# Editing an antibody against KhpA

The target is KhpA, an RNA-binding protein from Leifsonia xyli subsp. xyli. The site spans helices, strands and loops, mixing acidic, basic and hydrophobic residues.

Target sequence: MLAPALTHVVKGIVDHPDDVRVVAKSSPRGEVLEVRVNPEDLGRVIGRSGRTAKALRTLVTALADGRRVRVDVVDD

Starting antibody Fv: VH: QVQLVQSGAEVKKPGASVKVSCKASGYDLDDEFMHWVRQAPGQGLEWMGRIYLYSGRTKYAPRLQDRVTMTRDTSTSTVYMELSSLRSEDTAVYYCARLDFSDDIYWGQGTTVTVSS VL: DVVMTQSPLSLPVTLGQPASISCKSSQSLQSRSGKLLLNWFQQRPGQSPRRLIYEGSKRDSGVPDRFSGSGSGTDFTLKISRVEAEDVGVYYCMQTKTLPFTFGQGTRLEIK

Computed backbone of the complex, before any changes:
Amino acid sequence: MLAPALTHVVKGIVDHPDDVRVVAKSSPRGEVLEVRVNPEDLGRVIGRSGRTAKALRTLVTALADGRRVRVDVVDD
Amino acid sequence: QVQLVQSGAEVKKPGASVKVSCKASGYDLDDEFMHWVRQAPGQGLEWMGRIYLYSGRTKYAPRLQDRVTMTRDTSTSTVYMELSSLRSEDTAVYYCARLDFSDDIYWGQGTTVTVSS
Amino acid sequence: DVVMTQSPLSLPVTLGQPASISCKSSQSLQSRSGKLLLNWFQQRPGQSPRRLIYEGSKRDSGVPDRFSGSGSGTDFTLKISRVEAEDVGVYYCMQTKTLPFTFGQGTRLEIK
């Protein structure tokens, strides 16, 4: 299950793990994992030049076993 | 390294719209926010809003929310700010900028928008 | 909105003398992790703003060590230990704790 795995990883990155929420949504183009964190943690999850978010996407792609899954850091 | 290049100066009449572009070079990233800040002549800085380049999701200053639209084109690393229903008070220099989440802050060169009848 | 109040708004200074600019916020700018979400910018005449200080006290790359920032919670200070001619411009504090991001009114530093 990708959403619980991503939740676990993101909680390890942030200062406010209890605010982490990962919601899986389906689309015709595959699954999207929407990551919400405390606003103070956005920088940690995205990282300089987006490097952390890209690493999270690479991890999810590796775990998806051929399924198309995107990761979106949601800043609402 | 990172450079933000904005479109040229604009002169508009009240009631018109303006669309300012901001092209990022030195990186090809879908990864951070682009902010817009404006400065009226002789005045301070006002934050207008931001766009997350990856998703296109925006947040706007409440004062401008009804009139501002920010979009991006990821294929050209360009963001756009459109301000509608222009008034003379919208006369300002408009900047795109990276403002948070990294140690490096970058500002575009600014785009002068003049609203006059 | 978090209100940022700078004082003074106009700061004439003799070359070689110290300068001090105050910035007060209407809410605490300390994050839960203890970071101060307060920046200082310099804007020289005709130029885009340039960041001097981030996280309340950390100097940005290439900023001379005569610039220093301090403060806590809601009270912040930018100091210039010895003003040089190139320091002429307007200085802004900016908070990044909550949206909308907000700036102080600016302090115009001039050589008298």

Every structure and outcome here is computed, and none is measured. Binder residues carry H: for the heavy chain or L: for the light chain, while target residues have no prefix. Numbering is sequential along each chain.

## H:tyrosine 52 to phenylalanine, H:phenylalanine 101 to tyrosine, L:serine 31 to arginine

Consider these edits to the starting design. Do they raise, lower, or preserve binding?

Prediction: They roughly preserve it. Neither the start nor this candidate can be placed confidently on KhpA, so contacts explain nothing. The start remains the best design so far.

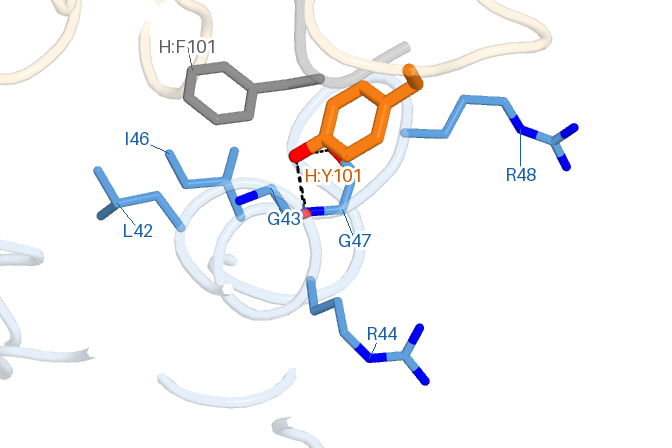
H:phenylalanine 101 to tyrosine, with the old side chain gray, the new one orange, and target residues including Leu42, Ile46 and Arg48 blue. Here and below, any dashes link polar atoms that lie close in one sampled model; the text follows the consensus of the predictions, so the two can differ.

## H:phenylalanine 33 to isoleucine, L:serine 31 to tyrosine, L:arginine 32 to glutamine

Which direction does binding move with these edits?

Prediction: Downward. The binder's placement stays uncertain, leaving the cause unknown, and the edits are dropped.

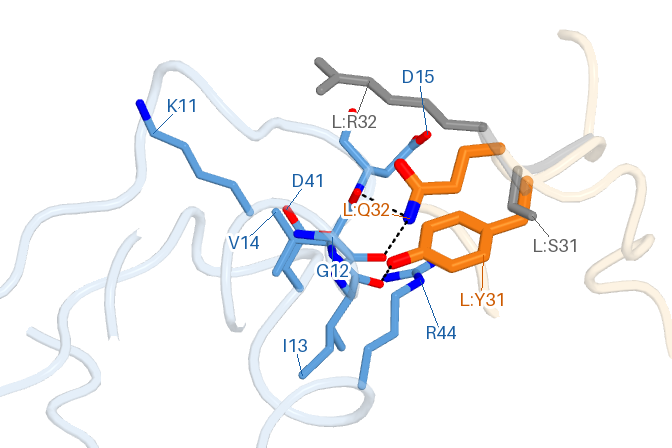
L:serine 31 to tyrosine and L:arginine 32 to glutamine near Asp15, Asp41 and Arg44, with the old binder overlaid on the new pose.

## H:glutamate 32 to tyrosine, H:serine 102 to aspartate, H:isoleucine 105 to valine

Do these edits make the antibody a weaker binder?

Prediction: No, a far stronger one. It now adopts a well-defined position, with the backbone of H:Asp102 hydrogen-bonding to Arg48. Neither H:Tyr32 nor H:Val105 touches the target consistently. Extra negative charge near Arg48 may help, but no single edit can be credited. All three carry forward.

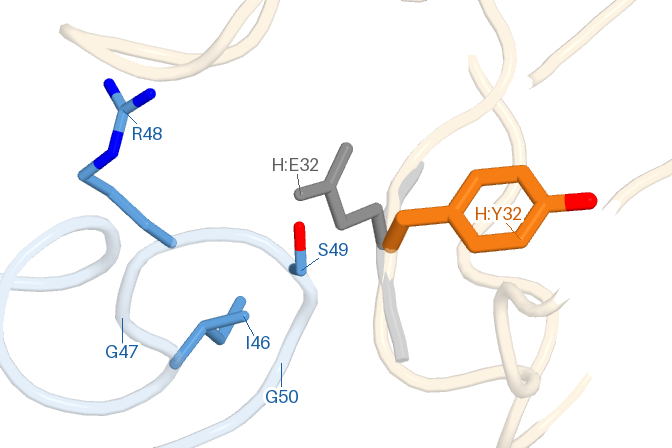
H:glutamate 32 to tyrosine, shown with the target stretch from Ile46 to Gly50.

## H:phenylalanine 33 to tyrosine, H:serine 55 to asparagine

Consider this pair of edits. Does it raise, lower, or preserve binding?

Prediction: It raises it. H:Tyr33 keeps the ring against Ile46 and Asp75 and adds a hydrogen bond to Asp75. Where serine only grazes Asp72, the longer H:Asn55 rests against it and hydrogen-bonds to both Asp72 and the Val73 backbone. These gains seem to outweigh nearby losses, including the salt bridge from H:Arg57 to Asp72. Both edits are kept.

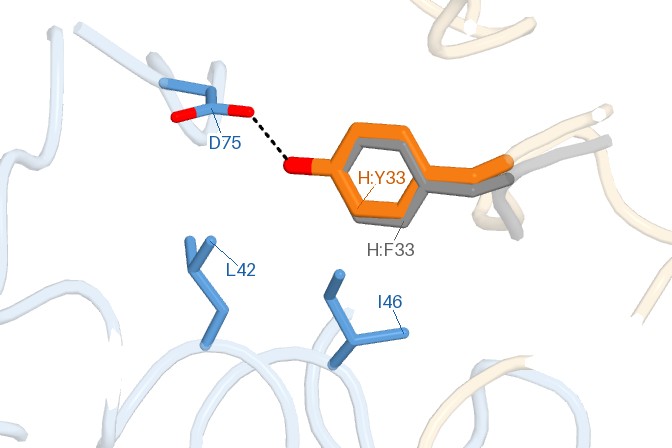
H:phenylalanine 33 to tyrosine, with Leu42, Ile46 and Asp75.

## H:asparagine 55 to serine, L:arginine 32 to lysine

Which way does binding move with these two edits?

Prediction: Downward. L:Lys32 keeps arginine's contacts with His16 and Glu40, whereas H:Ser55 gives up the hydrogen bonds to Asp72 and Val73. That makes the serine the likelier cause, though this candidate does not isolate it. Neither edit is kept.

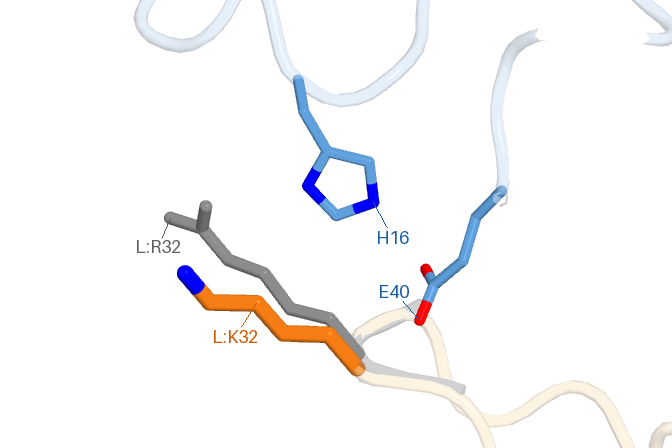
L:arginine 32 to lysine near His16 and Glu40, with the old binder overlaid on the new pose.

## H:tyrosine 33 to phenylalanine, H:aspartate 102 to glycine, L:arginine 32 to lysine

Does this combination weaken binding?

Prediction: Yes, greatly. H:Phe33 loses the hydrogen bond to Asp75, H:Gly102 loses the backbone bond to Arg48, and L:Lys32 shifts from His16 and Glu40 to Asp15. Glycine may also loosen its loop, although H:Asp103 gains a salt bridge to Arg48. The effects cannot be separated, and all three edits are discarded.

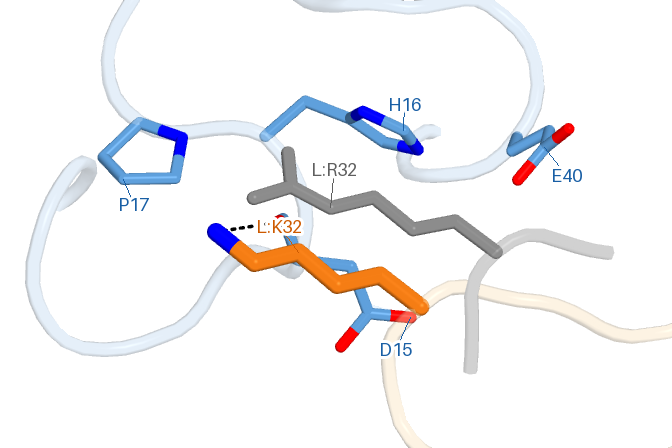
L:arginine 32 to lysine, with Asp15, His16 and Glu40.

## H:tyrosine 33 to phenylalanine, H:tyrosine 54 to glutamine

Consider replacing both tyrosines. Does binding rise, fall, or hold?

Prediction: It holds about level. The hydrogen bond to Asp75 disappears, and H:Gln54 still lies against Arg57 but leaves Asp72. Meanwhile H:Arg57 regains its salt bridge to Asp72 and H:Tyr27 engages Ser49, perhaps compensating. The best design so far is unchanged.

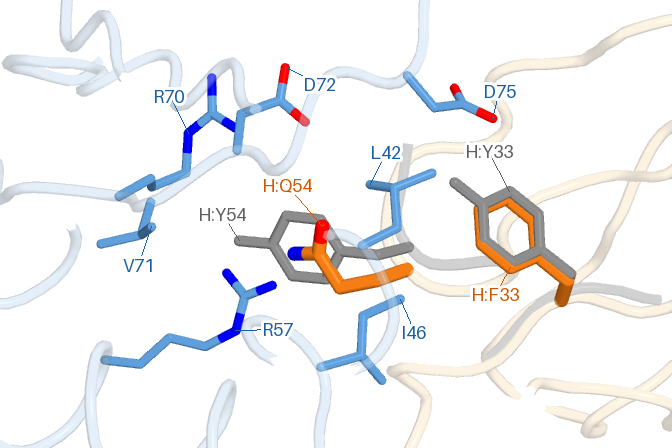
H:tyrosine 33 to phenylalanine and H:tyrosine 54 to glutamine, with Ile46, Arg57, Asp72 and Asp75.

## H:tyrosine 54 to asparagine

Which direction does binding move with H:tyrosine 54 to asparagine?

Prediction: Slightly upward. A ring lying against Arg57 and Asp72 gives way to a small amide that hydrogen-bonds to Arg57. The smaller residue may leave room for H:Arg57, which again pairs with Asp72. H:Tyr27 also reaches Ser49. The edit carries forward.

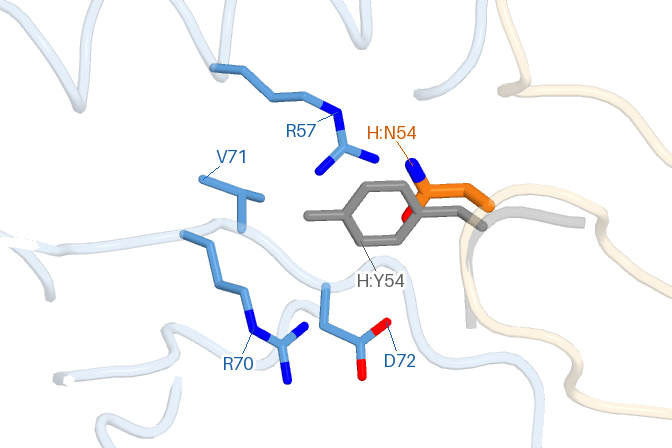
H:tyrosine 54 to asparagine, with Arg57 and Asp72.

## L:arginine 32 to asparagine

Does L:arginine 32 to asparagine make a weaker binder?

Prediction: Yes, far weaker. In the best design so far, L:Arg32 forms a salt bridge with Asp19. Asparagine keeps the contacts with His16 and Glu40 but loses that bridge, and L:Ser31 comes away from Glu40. Arginine's charge and reach probably matter here, and it stays.

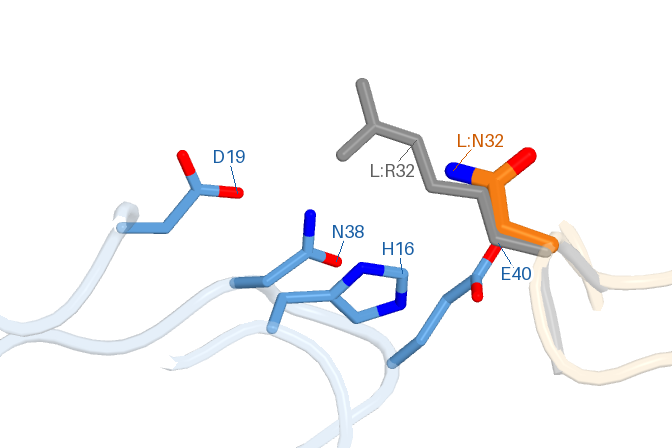
L:arginine 32 to asparagine, with His16, Asp19 and Glu40.

## L:lysine 97 to arginine

Consider L:lysine 97 to arginine. Does it raise, lower, or preserve binding?

Prediction: It roughly preserves it. Lysine hardly reaches Glu40, while arginine forms a salt bridge with it, and H:Arg57 gains another with Asp76. The added contacts do not explain the flat result, though exposed charge pairs often barely repay the cost of shedding water. The edit is not kept.

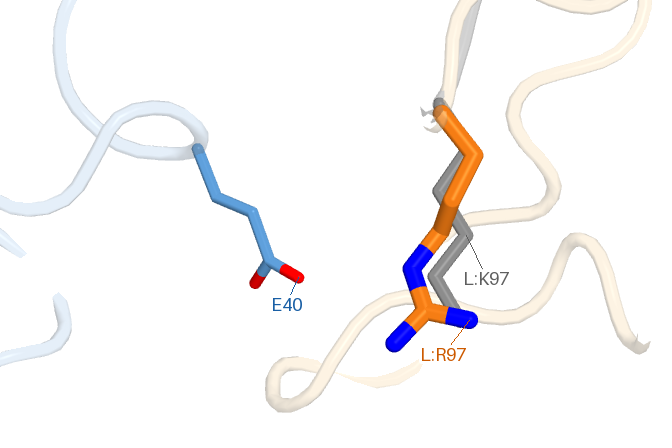
L:lysine 97 to arginine, with Glu40.

## H:tyrosine 33 to phenylalanine, H:asparagine 55 to serine

Where does binding go when both positions return to their starting residues?

Prediction: Sharply downward. The ring still meets Ile46 and Asp75, but these positions lose their hydrogen bonds to Asp75, Asp72 and Val73. H:Tyr52 and H:Phe101 also lose contact with Ile46. New polar contacts from H:Tyr52 and H:Arg57 apparently cannot compensate, and both edits are dropped.

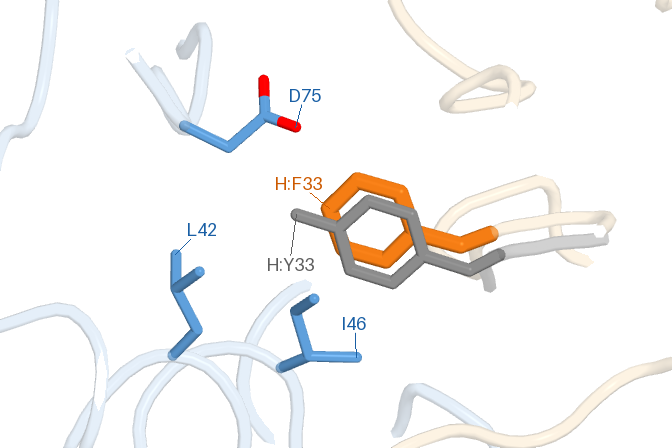
H:tyrosine 33 to phenylalanine, with Leu42, Ile46 and Asp75.

## H:asparagine 55 to serine

Does H:asparagine 55 to serine alone weaken binding?

Prediction: Yes. Serine seems too short to keep the hydrogen bonds to Asp72 and the Val73 backbone, and asparagine stays. The drop is smaller than for the previous candidate, suggesting that the H:Tyr33 hydroxyl also helps, at least alongside H:Ser55.

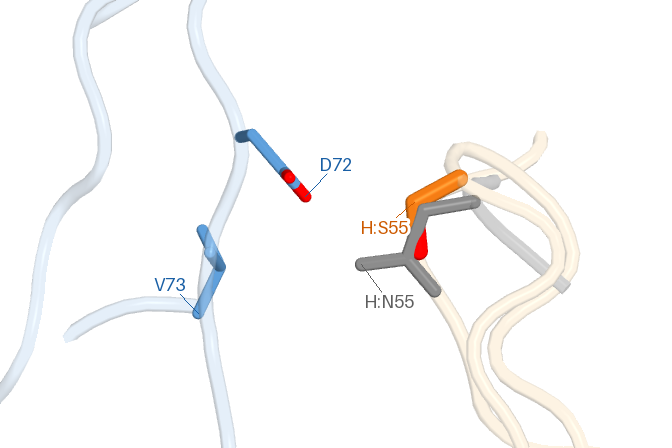
H:asparagine 55 to serine, with Asp72 and Val73.

## H:asparagine 54 to glutamine

Consider H:asparagine 54 to glutamine. Does binding rise, fall, or hold?

Prediction: It stays about the same. The longer amide keeps the hydrogen bond to Arg57 and also leans on that residue, while H:Tyr27 loses Ser49. Either amide appears to suit this spot, and asparagine is retained.

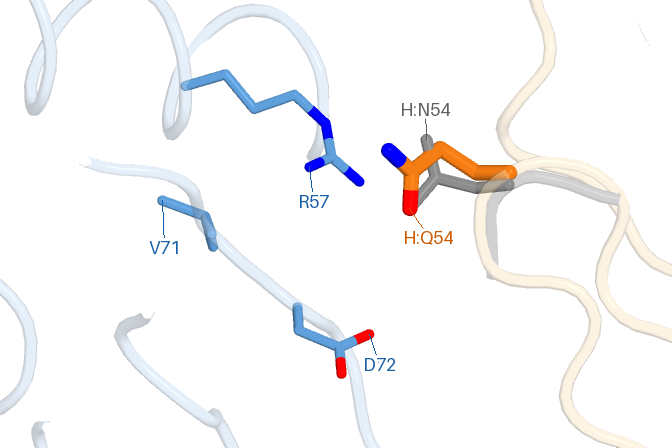
H:asparagine 54 to glutamine, with Arg57, Val71 and Asp72.

## H:asparagine 55 to valine, H:phenylalanine 101 to serine, H:aspartate 104 to serine

Which direction does binding move with these three edits?

Prediction: Steeply downward, and the binder can no longer be placed reliably. The edits remove the amide that bonds to Asp72 and Val73, the ring that covers Leu42, Gly43 and Ile46, and the charge that pairs with Arg48. Any of these losses could contribute, and none of the edits is kept.

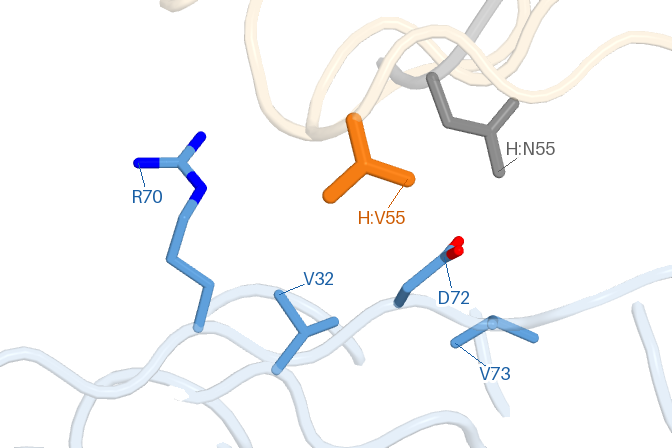
H:asparagine 55 to valine, with Arg70, Asp72 and Val73.

## What does KhpA want from a binder?

The overall best is the candidate that introduces H:Asn54. It also carries H:Tyr32, H:Tyr33, H:Asn55, H:Asp102 and H:Val105, with the light chain unchanged. It has a confidently modelled interface and is predicted to bind far better than the start.

Final design: VH: QVQLVQSGAEVKKPGASVKVSCKASGYDLDDYYMHWVRQAPGQGLEWMGRIYLNNGRTKYAPRLQDRVTMTRDTSTSTVYMELSSLRSEDTAVYYCARLDFDDDVYWGQGTTVTVSS VL: DVVMTQSPLSLPVTLGQPASISCKSSQSLQSRSGKLLLNWFQQRPGQSPRRLIYEGSKRDSGVPDRFSGSGSGTDFTLKISRVEAEDVGVYYCMQTKTLPFTFGQGTRLEIK

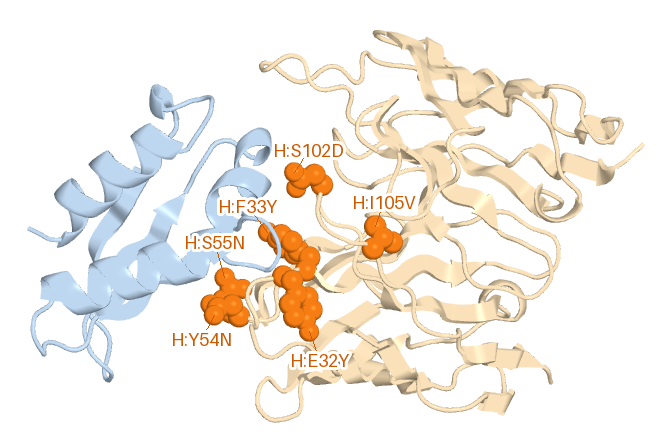
The final complex, with the target pale blue, the binder pale orange, and side chains that differ from the start as orange spheres.

The predictions most clearly favor a long, positive side chain at L:Arg32 to reach Asp19, and an amide at H:Asn55 to bond with Asp72 and the Val73 backbone. At H:Asn54, facing Arg57, they slightly prefer an amide to tyrosine.

With less direct support, they favor aromatic rings at H:Tyr33 and H:Phe101 around Ile46, a hydroxyl toward Asp75, and an acidic run from H:Asp102 to H:Asp104 beside Arg48. The modelled interface also pairs H:Asp31 with Arg57, H:Arg50 with Asp75, and H:Arg57 with Asp72.

They argue against a short, neutral replacement for L:Arg32, serine in place of H:Asn55, and removing several anchoring side chains at once. An extra salt bridge, such as one from L:Arg97 to Glu40, need not improve predicted binding.